Side-chain substitutions in a minibinder for a Klenkia ATPase domain

The target was a histidine kinase-like ATPase domain-containing protein from Klenkia, possibly a single domain of it. Its binding site was a mostly helical surface of mixed hydrophobic and charged side chains, including a glycine-rich stretch around a methionine.

Target sequence: MAEHTTAWQQHHPPEARPLWHWAPTGLADLPRIRRDLRDRISEHRTDGRPAVADPDMFVLAVDELMSNALRHGRTPVEVDIGRTDDAWLLTVCDRAVEDPPRPALDRDPAEGGMGLGLVAHAALGEGWYASDAGKHVWVLLP

Starting binder, 65 residues with two helices: HKLSLKTLIEMEKENSKRYKKVIRELRKKLGTSEIKLVDEIFSESRKLAKKVFKKAIKEKEKELQ

Predicted complex (target, then binder):
């Protein structure tokens, strides 16, 4: 039902220790960043095991947030990955402060896939906030 | 966070349609080299999303048993 599709809420994420950062300038950067992200995920280990619980979900979340900002937001776009005690904080910043993220069910089909809804389904939390740097859309993943 | 099995299945089907439409619209606007890059970018994104949707659907099915 249309009333069940709402934009993500405006609130701040938990604090996280910064780990990885990218500043894509356009969609042409996505394959390189996707590969770099996969490499970093596979190399980041705790007790010899991968620290990321679901690598495919992790890459999907970054890919969806980053591509959404590049297609619909304003540059500059910055992607930041951070770590909390128990989770990963994925944050994408762009300059489109007045345009909160929305689940794909209520968006124009030409604007992209349904990935944000799936990411929210798997997430421990999600939201957005504004700062002097712009709009920050974030997801907290296990 | 809690999407129903029916909703997940509907989203997976719609997601595939939406990626195909995005690629089609961009093809109308771009030169040959740009089209190949856009096709690669969004085809990979669509395949990844489909894989993750299928996994989520399977997990939800097990929860309901």
């Amino acid at each position: 039902m249309a009333e069940h599709t709402t934009a993500w809420q405006q609130h701040h994420p938990p604090e996280a220790r910064p780990l990885w950062h990218w500043a894509p300038t356009g969609l042409a950067d996505l394959p390189r960043i996707r590969r770099d992200l996969r490499d970093r995920i596979s190399e980041h280990r705790t007790d010899g095991r991968p620290a990321v619980a679901d690598p495919d979900m992790f890459v999907l979340a970054v890919d969806e947030l980053m591509s959404n900002a590049l297609r619909h937001g304003r540059t500059p776009v910055e992607v930041d990955i951070g770590r909390t005690d128990d989770a990963w904080l994925l944050t994408v910043c762009d300059r489109a402060v007045e345009d909160p993220p929305r689940p794909a069910l209520d968006r124009d089909p030409a604007e992209g896939g349904m990935g944000l809804g799936l990411v929210a389904h798997a997430a421990l939390g999600e939201g957005w906030y504004a700062s002097d740097a712009g709009k920050h859309v974030w997801v907290l993943l296990p | 966070h809690k999407l129903s099995l029916k909703t997940l299945i509907e989203m997976e089907k719609e997601n595939s349609k939406r990626y195909k439409k995005v690629i089609r619209e961009l093809r109308k606007k771009l030169g040959t080299s740009e089209i190949k890059l856009v096709d690669e970018i969004f085809s990979e994104s669509r395949k990844l999303a489909k894989k993750v949707f299928k996994k989520a659907i399977k997990e939800k099915e097990k929860e309901l048993q």

All structures and binding outcomes described here were computed by a model, not measured. Each variant was built on the working design, meaning the best so far, and compared with it. Residues belong to the binder unless marked as the target's.

The first variant, R18M, replaced a first-helix arginine that hydrogen-bonded to the backbone of target A104 and G112 and lay against target R107, P109 and M114. Predicted affinity was essentially unchanged, and the substitution was not kept. Methionine touched only target P109 and G112, suggesting that the arginine's hydrogen bonds had brought little net benefit.

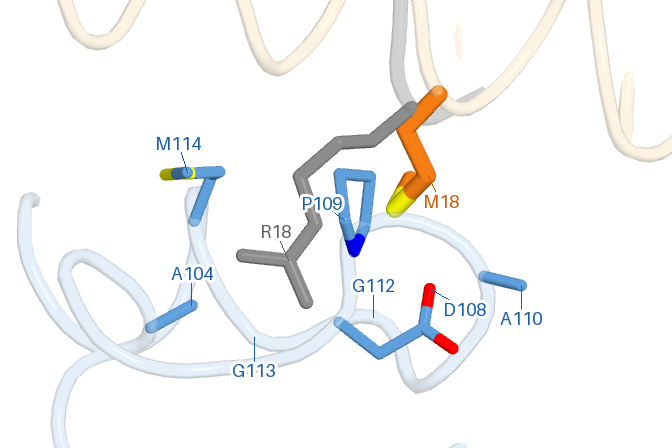
R18M near target A104, P109, G112 and M114, with the old side chain gray, the new one orange and target residues blue. Only one of the repeated predictions is pictured each time, with dashes for its possible hydrogen bonds; the text counts only contacts that most of the models share.

H1R altered the N-terminal residue, which made a backbone hydrogen bond to target H121 and another hydrogen bond to target E126. This made little difference to predicted binding, so H1 stayed. Arginine found no lasting partner, which implied that these terminal contacts were dispensable.

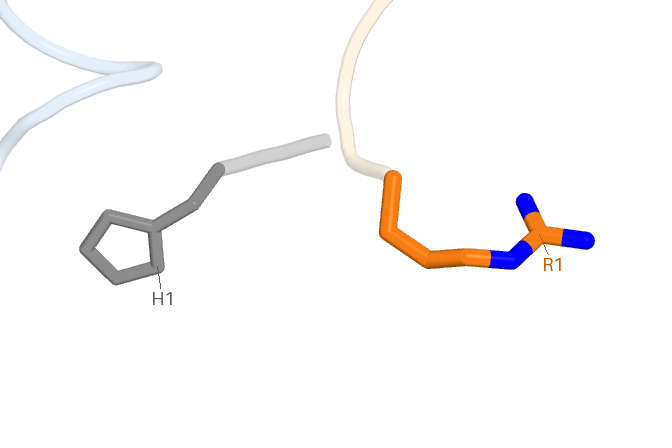
H1R, with the old binder laid onto the new pose and no target residue near enough to draw.

N15S shortened a first-helix side chain that hydrogen-bonded to the backbone of target M114. Predicted affinity rose, and S15 entered the working design. Serine preserved the bond, while A56 gained contact with target L118, and M11 and E14 lost theirs with target M114. A smaller polar group may have fitted more easily against the glycine-rich backbone.

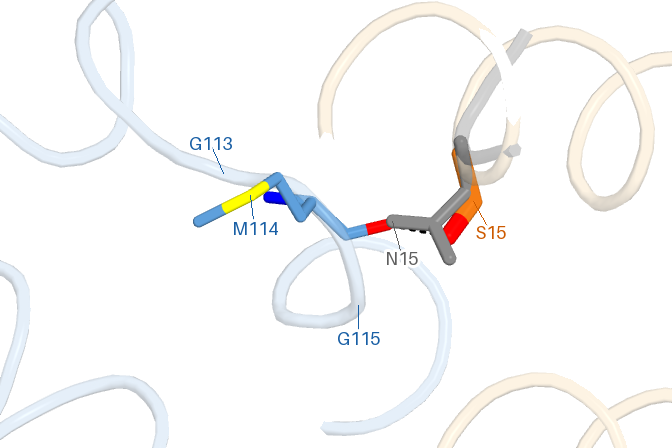
N15S beside target G113, M114 and G115.

R18E reversed the charge of an arginine that by then touched only target M114. The substitution was predicted to improve binding and was carried forward. Glutamate lay against target G113 and hydrogen-bonded to the backbone of target M114, a residue that M11, E14 and F53 now also contacted. Carboxylates accept hydrogen bonds from backbone amides, which probably helped hold this stretch in place.

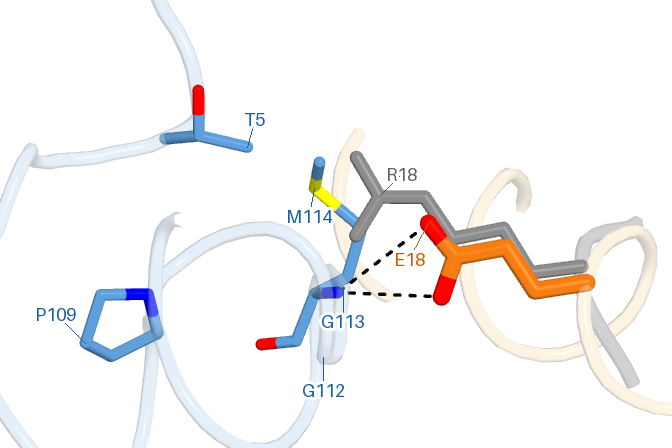
R18E near target P109, G112, G113 and M114.

E18M exchanged that glutamate, with its hold on target G113 and M114, for a nonpolar residue. Predicted affinity fell, so E18 remained. Methionine reached both target residues but formed no hydrogen bond, suggesting that filling the space was not enough.

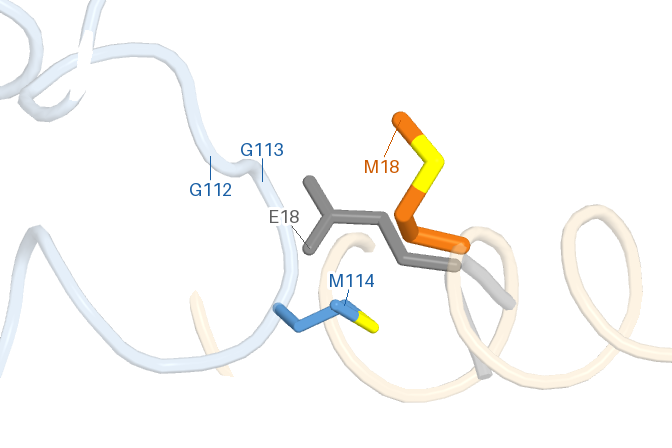
E18M beside target G112, G113 and M114.

In the second helix, F53Y added a hydroxyl to a ring resting on target M114, G115 and L118. It was predicted to impair binding and was dropped. Tyrosine kept target L118 and hydrogen-bonded to the backbone of target M114, but M11 and E14 lost contact with that methionine. The new bond apparently did not repay the disturbed packing.

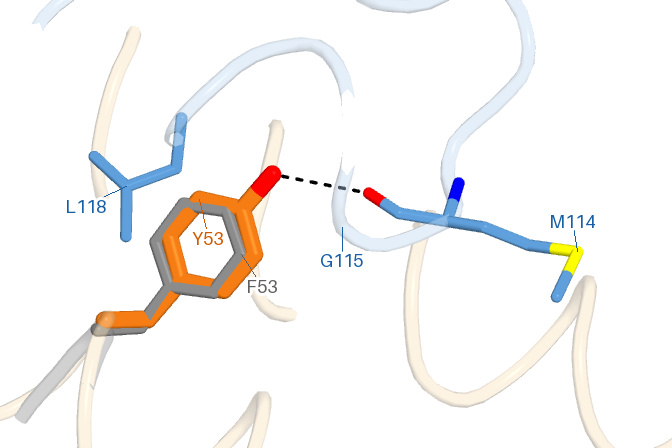
F53Y beside target M114, G115 and L118.

M11V placed a short, branched residue where a first-helix methionine reached target M114, G117 and L118. Predicted affinity fell sharply, and M11 was retained. Valine touched only target H4, and E14, E18 and F53 all lost interactions with target M114. Methionine's length and flexibility likely supported this whole cluster.

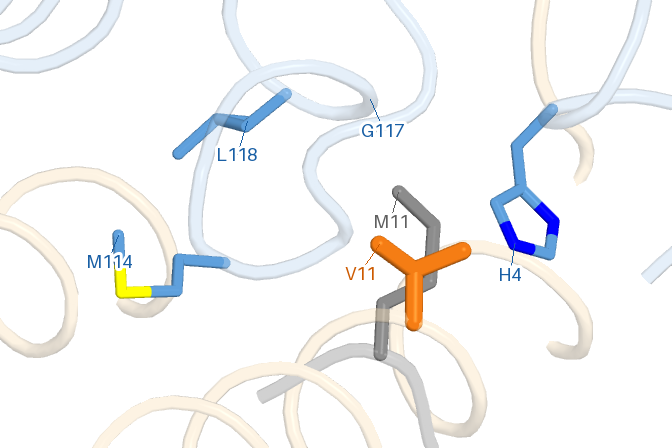
M11V with target H4, M114, G117 and L118.

F42D put a carboxylate in place of a second-helix ring lying against target L27, S67 and R71. A large drop in predicted affinity ruled it out. Aspartate made no stable contact, even with the target arginine nearby. The patch seemed to need a broad nonpolar surface more than a complementary charge.

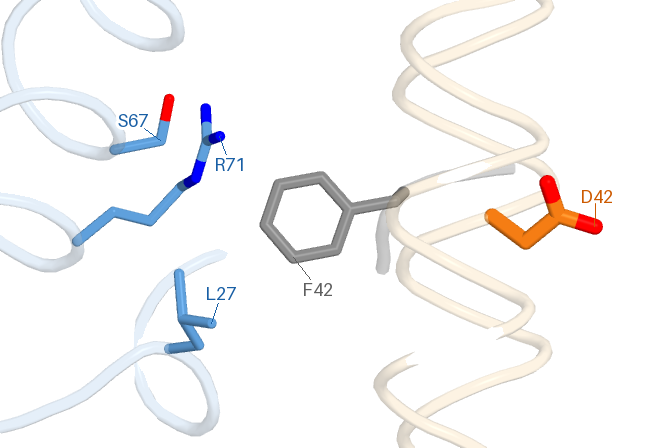
F42D with target L27, S67 and R71.

F53W enlarged the ring that sat on target M114, G115 and L118. Predicted affinity fell, leaving F53 in place. Tryptophan still met target M114 and L118 but not G115, and E18 lost its contact with target G113. Together with the tyrosine result, this suggested little room for anything larger than phenylalanine.

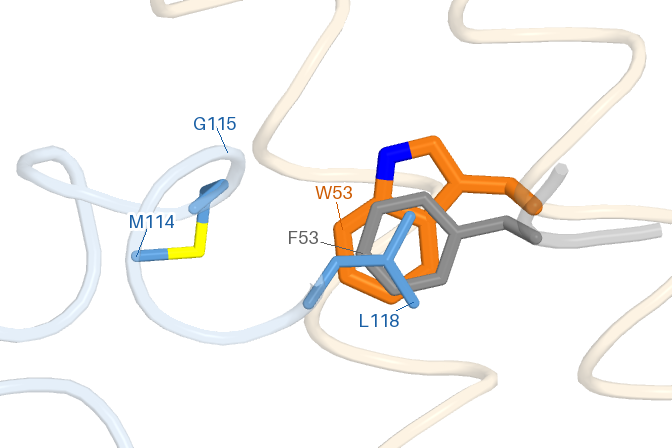
F53W beside target M114, G115 and L118.

The next variant combined M11I, E14K and V22Q in the first helix. M11 had touched target M114, G117 and L118, E14 target M114, and V22 target R71. The set was predicted to impair binding severely and was discarded. I11 reached only target G117, K14 had no steady partner, and Q22 hydrogen-bonded to target R71 and touched target M114. E18 also lost its hydrogen bond. The result resembled M11V, although no single substitution could be blamed.

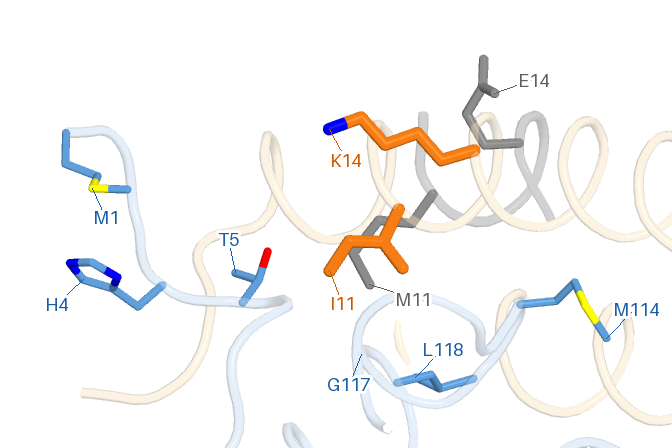
M11I and E14K with target H4, M114, G117 and L118.

V52N made a second-helix position polar where valine nestled among target D56, M57, L60 and L118. Predicted affinity held about level, and valine stayed. Asparagine lost target L118 but kept the others, adding hydrogen bonds to the backbone of target D56 and M57. These may have just offset the cost of burying an amide.

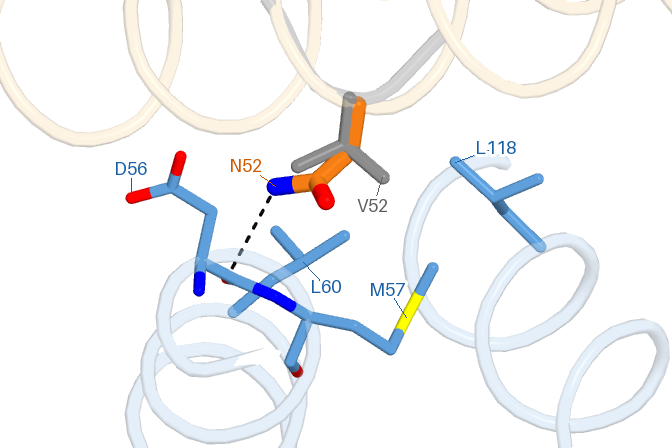
V52N among target D56, M57, L60 and L118.

L3F enlarged a residue in the N-terminal loop that leaned on target H121. With no appreciable change in predicted binding, it was not adopted. Phenylalanine touched target E3 and H4 as well as H121, and T7 hydrogen-bonded to target E3. Contacts near chain ends, which are often mobile, may have been worth little.

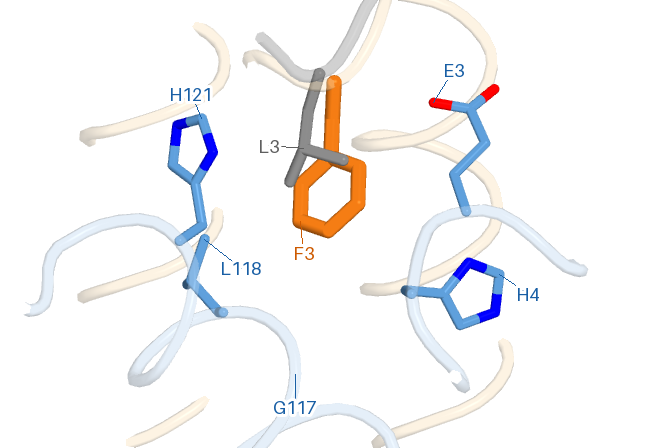
L3F near target E3, H4 and H121.

E10R, S45I and V52L were tried together. E10, in the first helix, had no steady contact. In the second, S45 hydrogen-bonded to target R34 and D63, and V52 touched target D56, M57, L60 and L118. Predicted affinity rose, and all three joined the working design. R10 met target M1, I45 lay against target D63, and L52 contacted target D56, M57 and L60. Larger nonpolar side chains may have filled the interface better, but this variant alone could not apportion the credit.

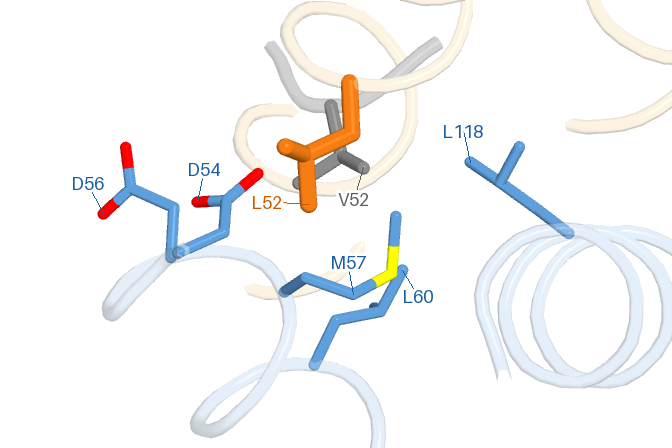
V52L among target D54, D56, M57, L60 and L118.

I45S restored serine where isoleucine rested on target D63. The reversal was predicted to impair binding, so I45 was kept. Serine regained its hydrogen bond to target R34, while E14 lost contact with target M114. This isolated a contribution from isoleucine, perhaps because it buried more surface and suited a helix better than serine.

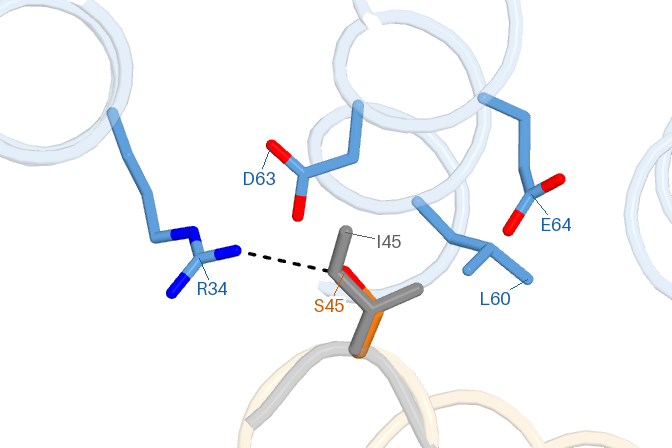
I45S near target R34, L60, D63 and E64.

Another variant joined E18D, F42L and L48M. E18 had engaged target G113 and M114, F42 target L27, S67 and R71, and second-helix L48 target D56, V59 and L60. Predicted affinity fell steeply, and none was kept. The binder could not be placed reliably, so there were no new contacts to explain the loss.

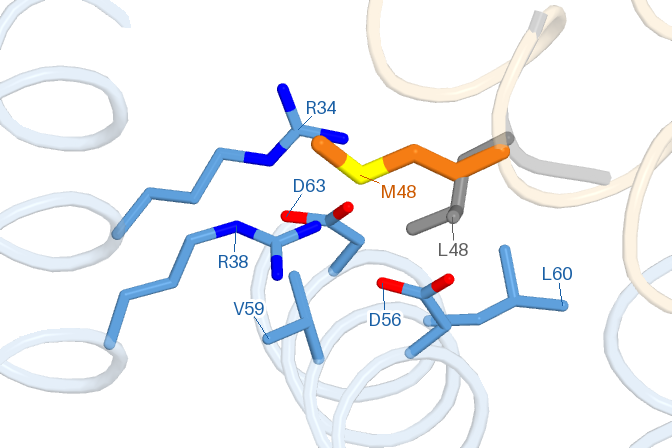
L48M, with the variant laid onto the earlier design's pose, near target D56, V59 and L60.

E14Y, F42L and E44L changed a glutamate touching target M114, the ring on target L27, S67 and R71, and a second-helix glutamate that grazed target R34. The combination was predicted to impair binding greatly and was set aside. Its position on the target was uncertain. Sharing F42L with the previous variant made that substitution a suspect, though not a proven cause.

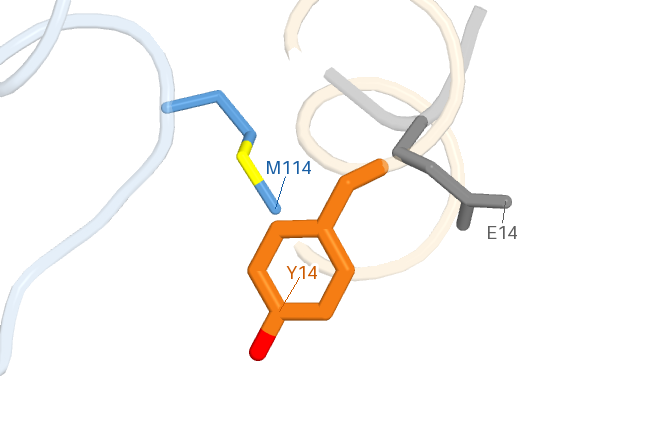
E14Y, with the variant laid onto the earlier design's pose, beside target M114.

T7S, K51H and F53D came next. First-helix T7 had brushed target E3, second-helix K51 formed a salt bridge with target D56, and F53 covered target M114 and L118. Predicted affinity fell far below that of the working design, which stood. No dependable binding arrangement emerged. A charge facing the hydrophobic patch was a plausible cause, as was removal of the bridging lysine.

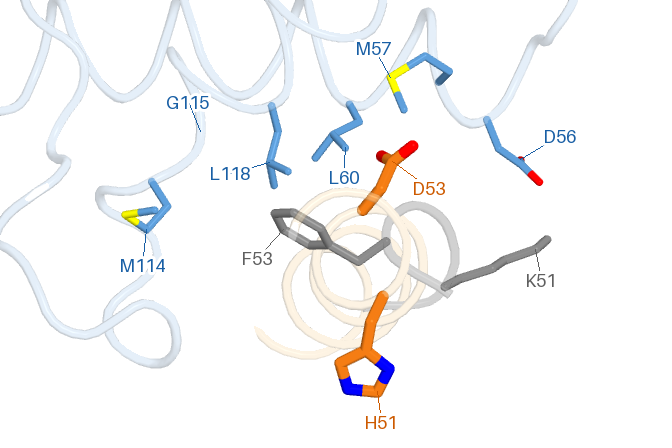
F53D and K51H with target D56, L60, M114 and L118.

E18D alone removed one methylene from the side chain that touched target G113 and hydrogen-bonded to the backbone of target M114. Predicted affinity fell sharply, and glutamate was retained. Aspartate made no lasting contact, the binder shifted, and E14 lost target M114. With charge unchanged, reach was the likely issue, although the lost bond alone did not explain why methionine had cost less. This substitution could have sufficed for the loss in the earlier variant containing it.

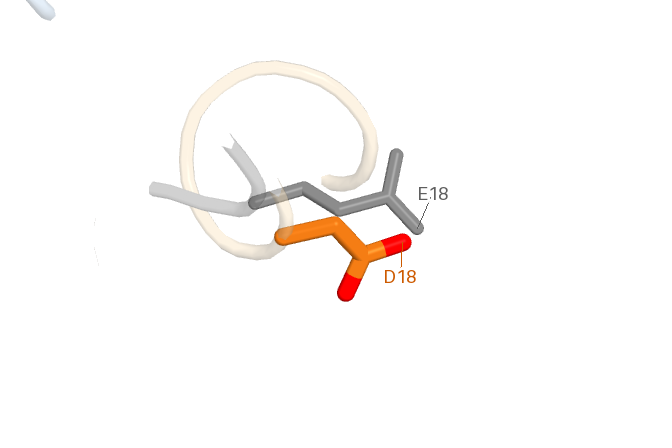
E18D, with the old binder laid onto the new pose and no target residue near enough to draw.

I45K, A49N and K51H altered the second helix, where I45 touched target D63, A49 touched target L60, and K51 paired with target D56. Together they were predicted to impair binding heavily and were rejected. K45 formed a salt bridge with target E64 and a hydrogen bond to target S67, but N49 only skimmed target L60, G115 and L118, and H51 scarcely reached target D56. E18 lost its hydrogen bond too. Larger polar groups at 45 and 49 may have disturbed the fit, though the effects were not separable.

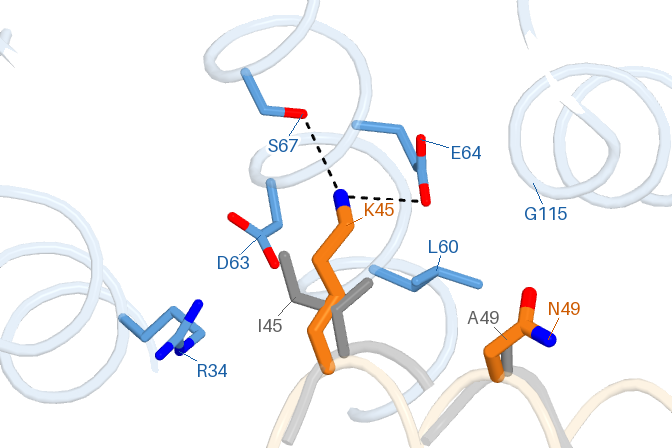
I45K and A49N near target L60, D63, E64 and S67.

The best design overall carried E10R, N15S, R18E, S45I and V52L. Its predicted affinity was far above that of the start, and its interface was modelled with confidence.

Final sequence: HKLSLKTLIRMEKESSKEYKKVIRELRKKLGTSEIKLVDEIFSEIRKLAKKLFKKAIKEKEKELQ

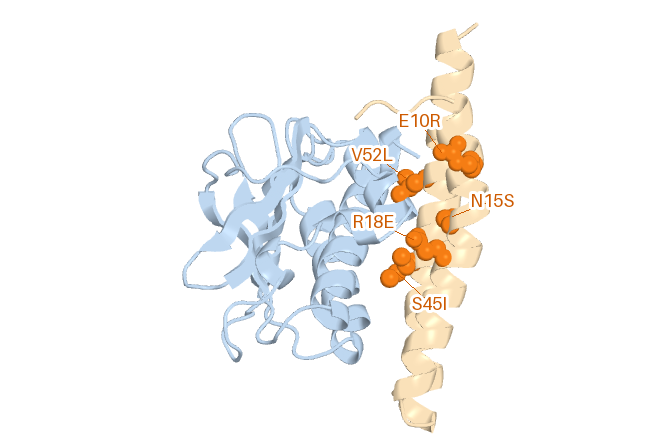
The final complex, with the target pale blue, the binder pale orange and side chains differing from the start as orange spheres.

The predictions favored a binder that closely surrounded target M114 and its neighboring glycines. That meant a long, flexible methionine at 11, a small serine at 15, a glutamate at 18 able to reach the target backbone, and phenylalanine at 53. Along the target's helices, they favored an aromatic ring at 42 and nonpolar isoleucine at 45. L48, A49 and L52 covered target L60, and K51 and K55 paired with target D56 and D54, although the individual value of these residues was not established.

The changes to avoid, by the same predictions, were a short, branched residue at 11, aspartate or methionine in place of E18, aspartate at 42 and a larger ring at 53. Single substitutions at 1, 3 and 52 mattered little. Added hydrogen bonds and salt bridges did not reliably raise predicted affinity, particularly when the fit around target M114 was disturbed.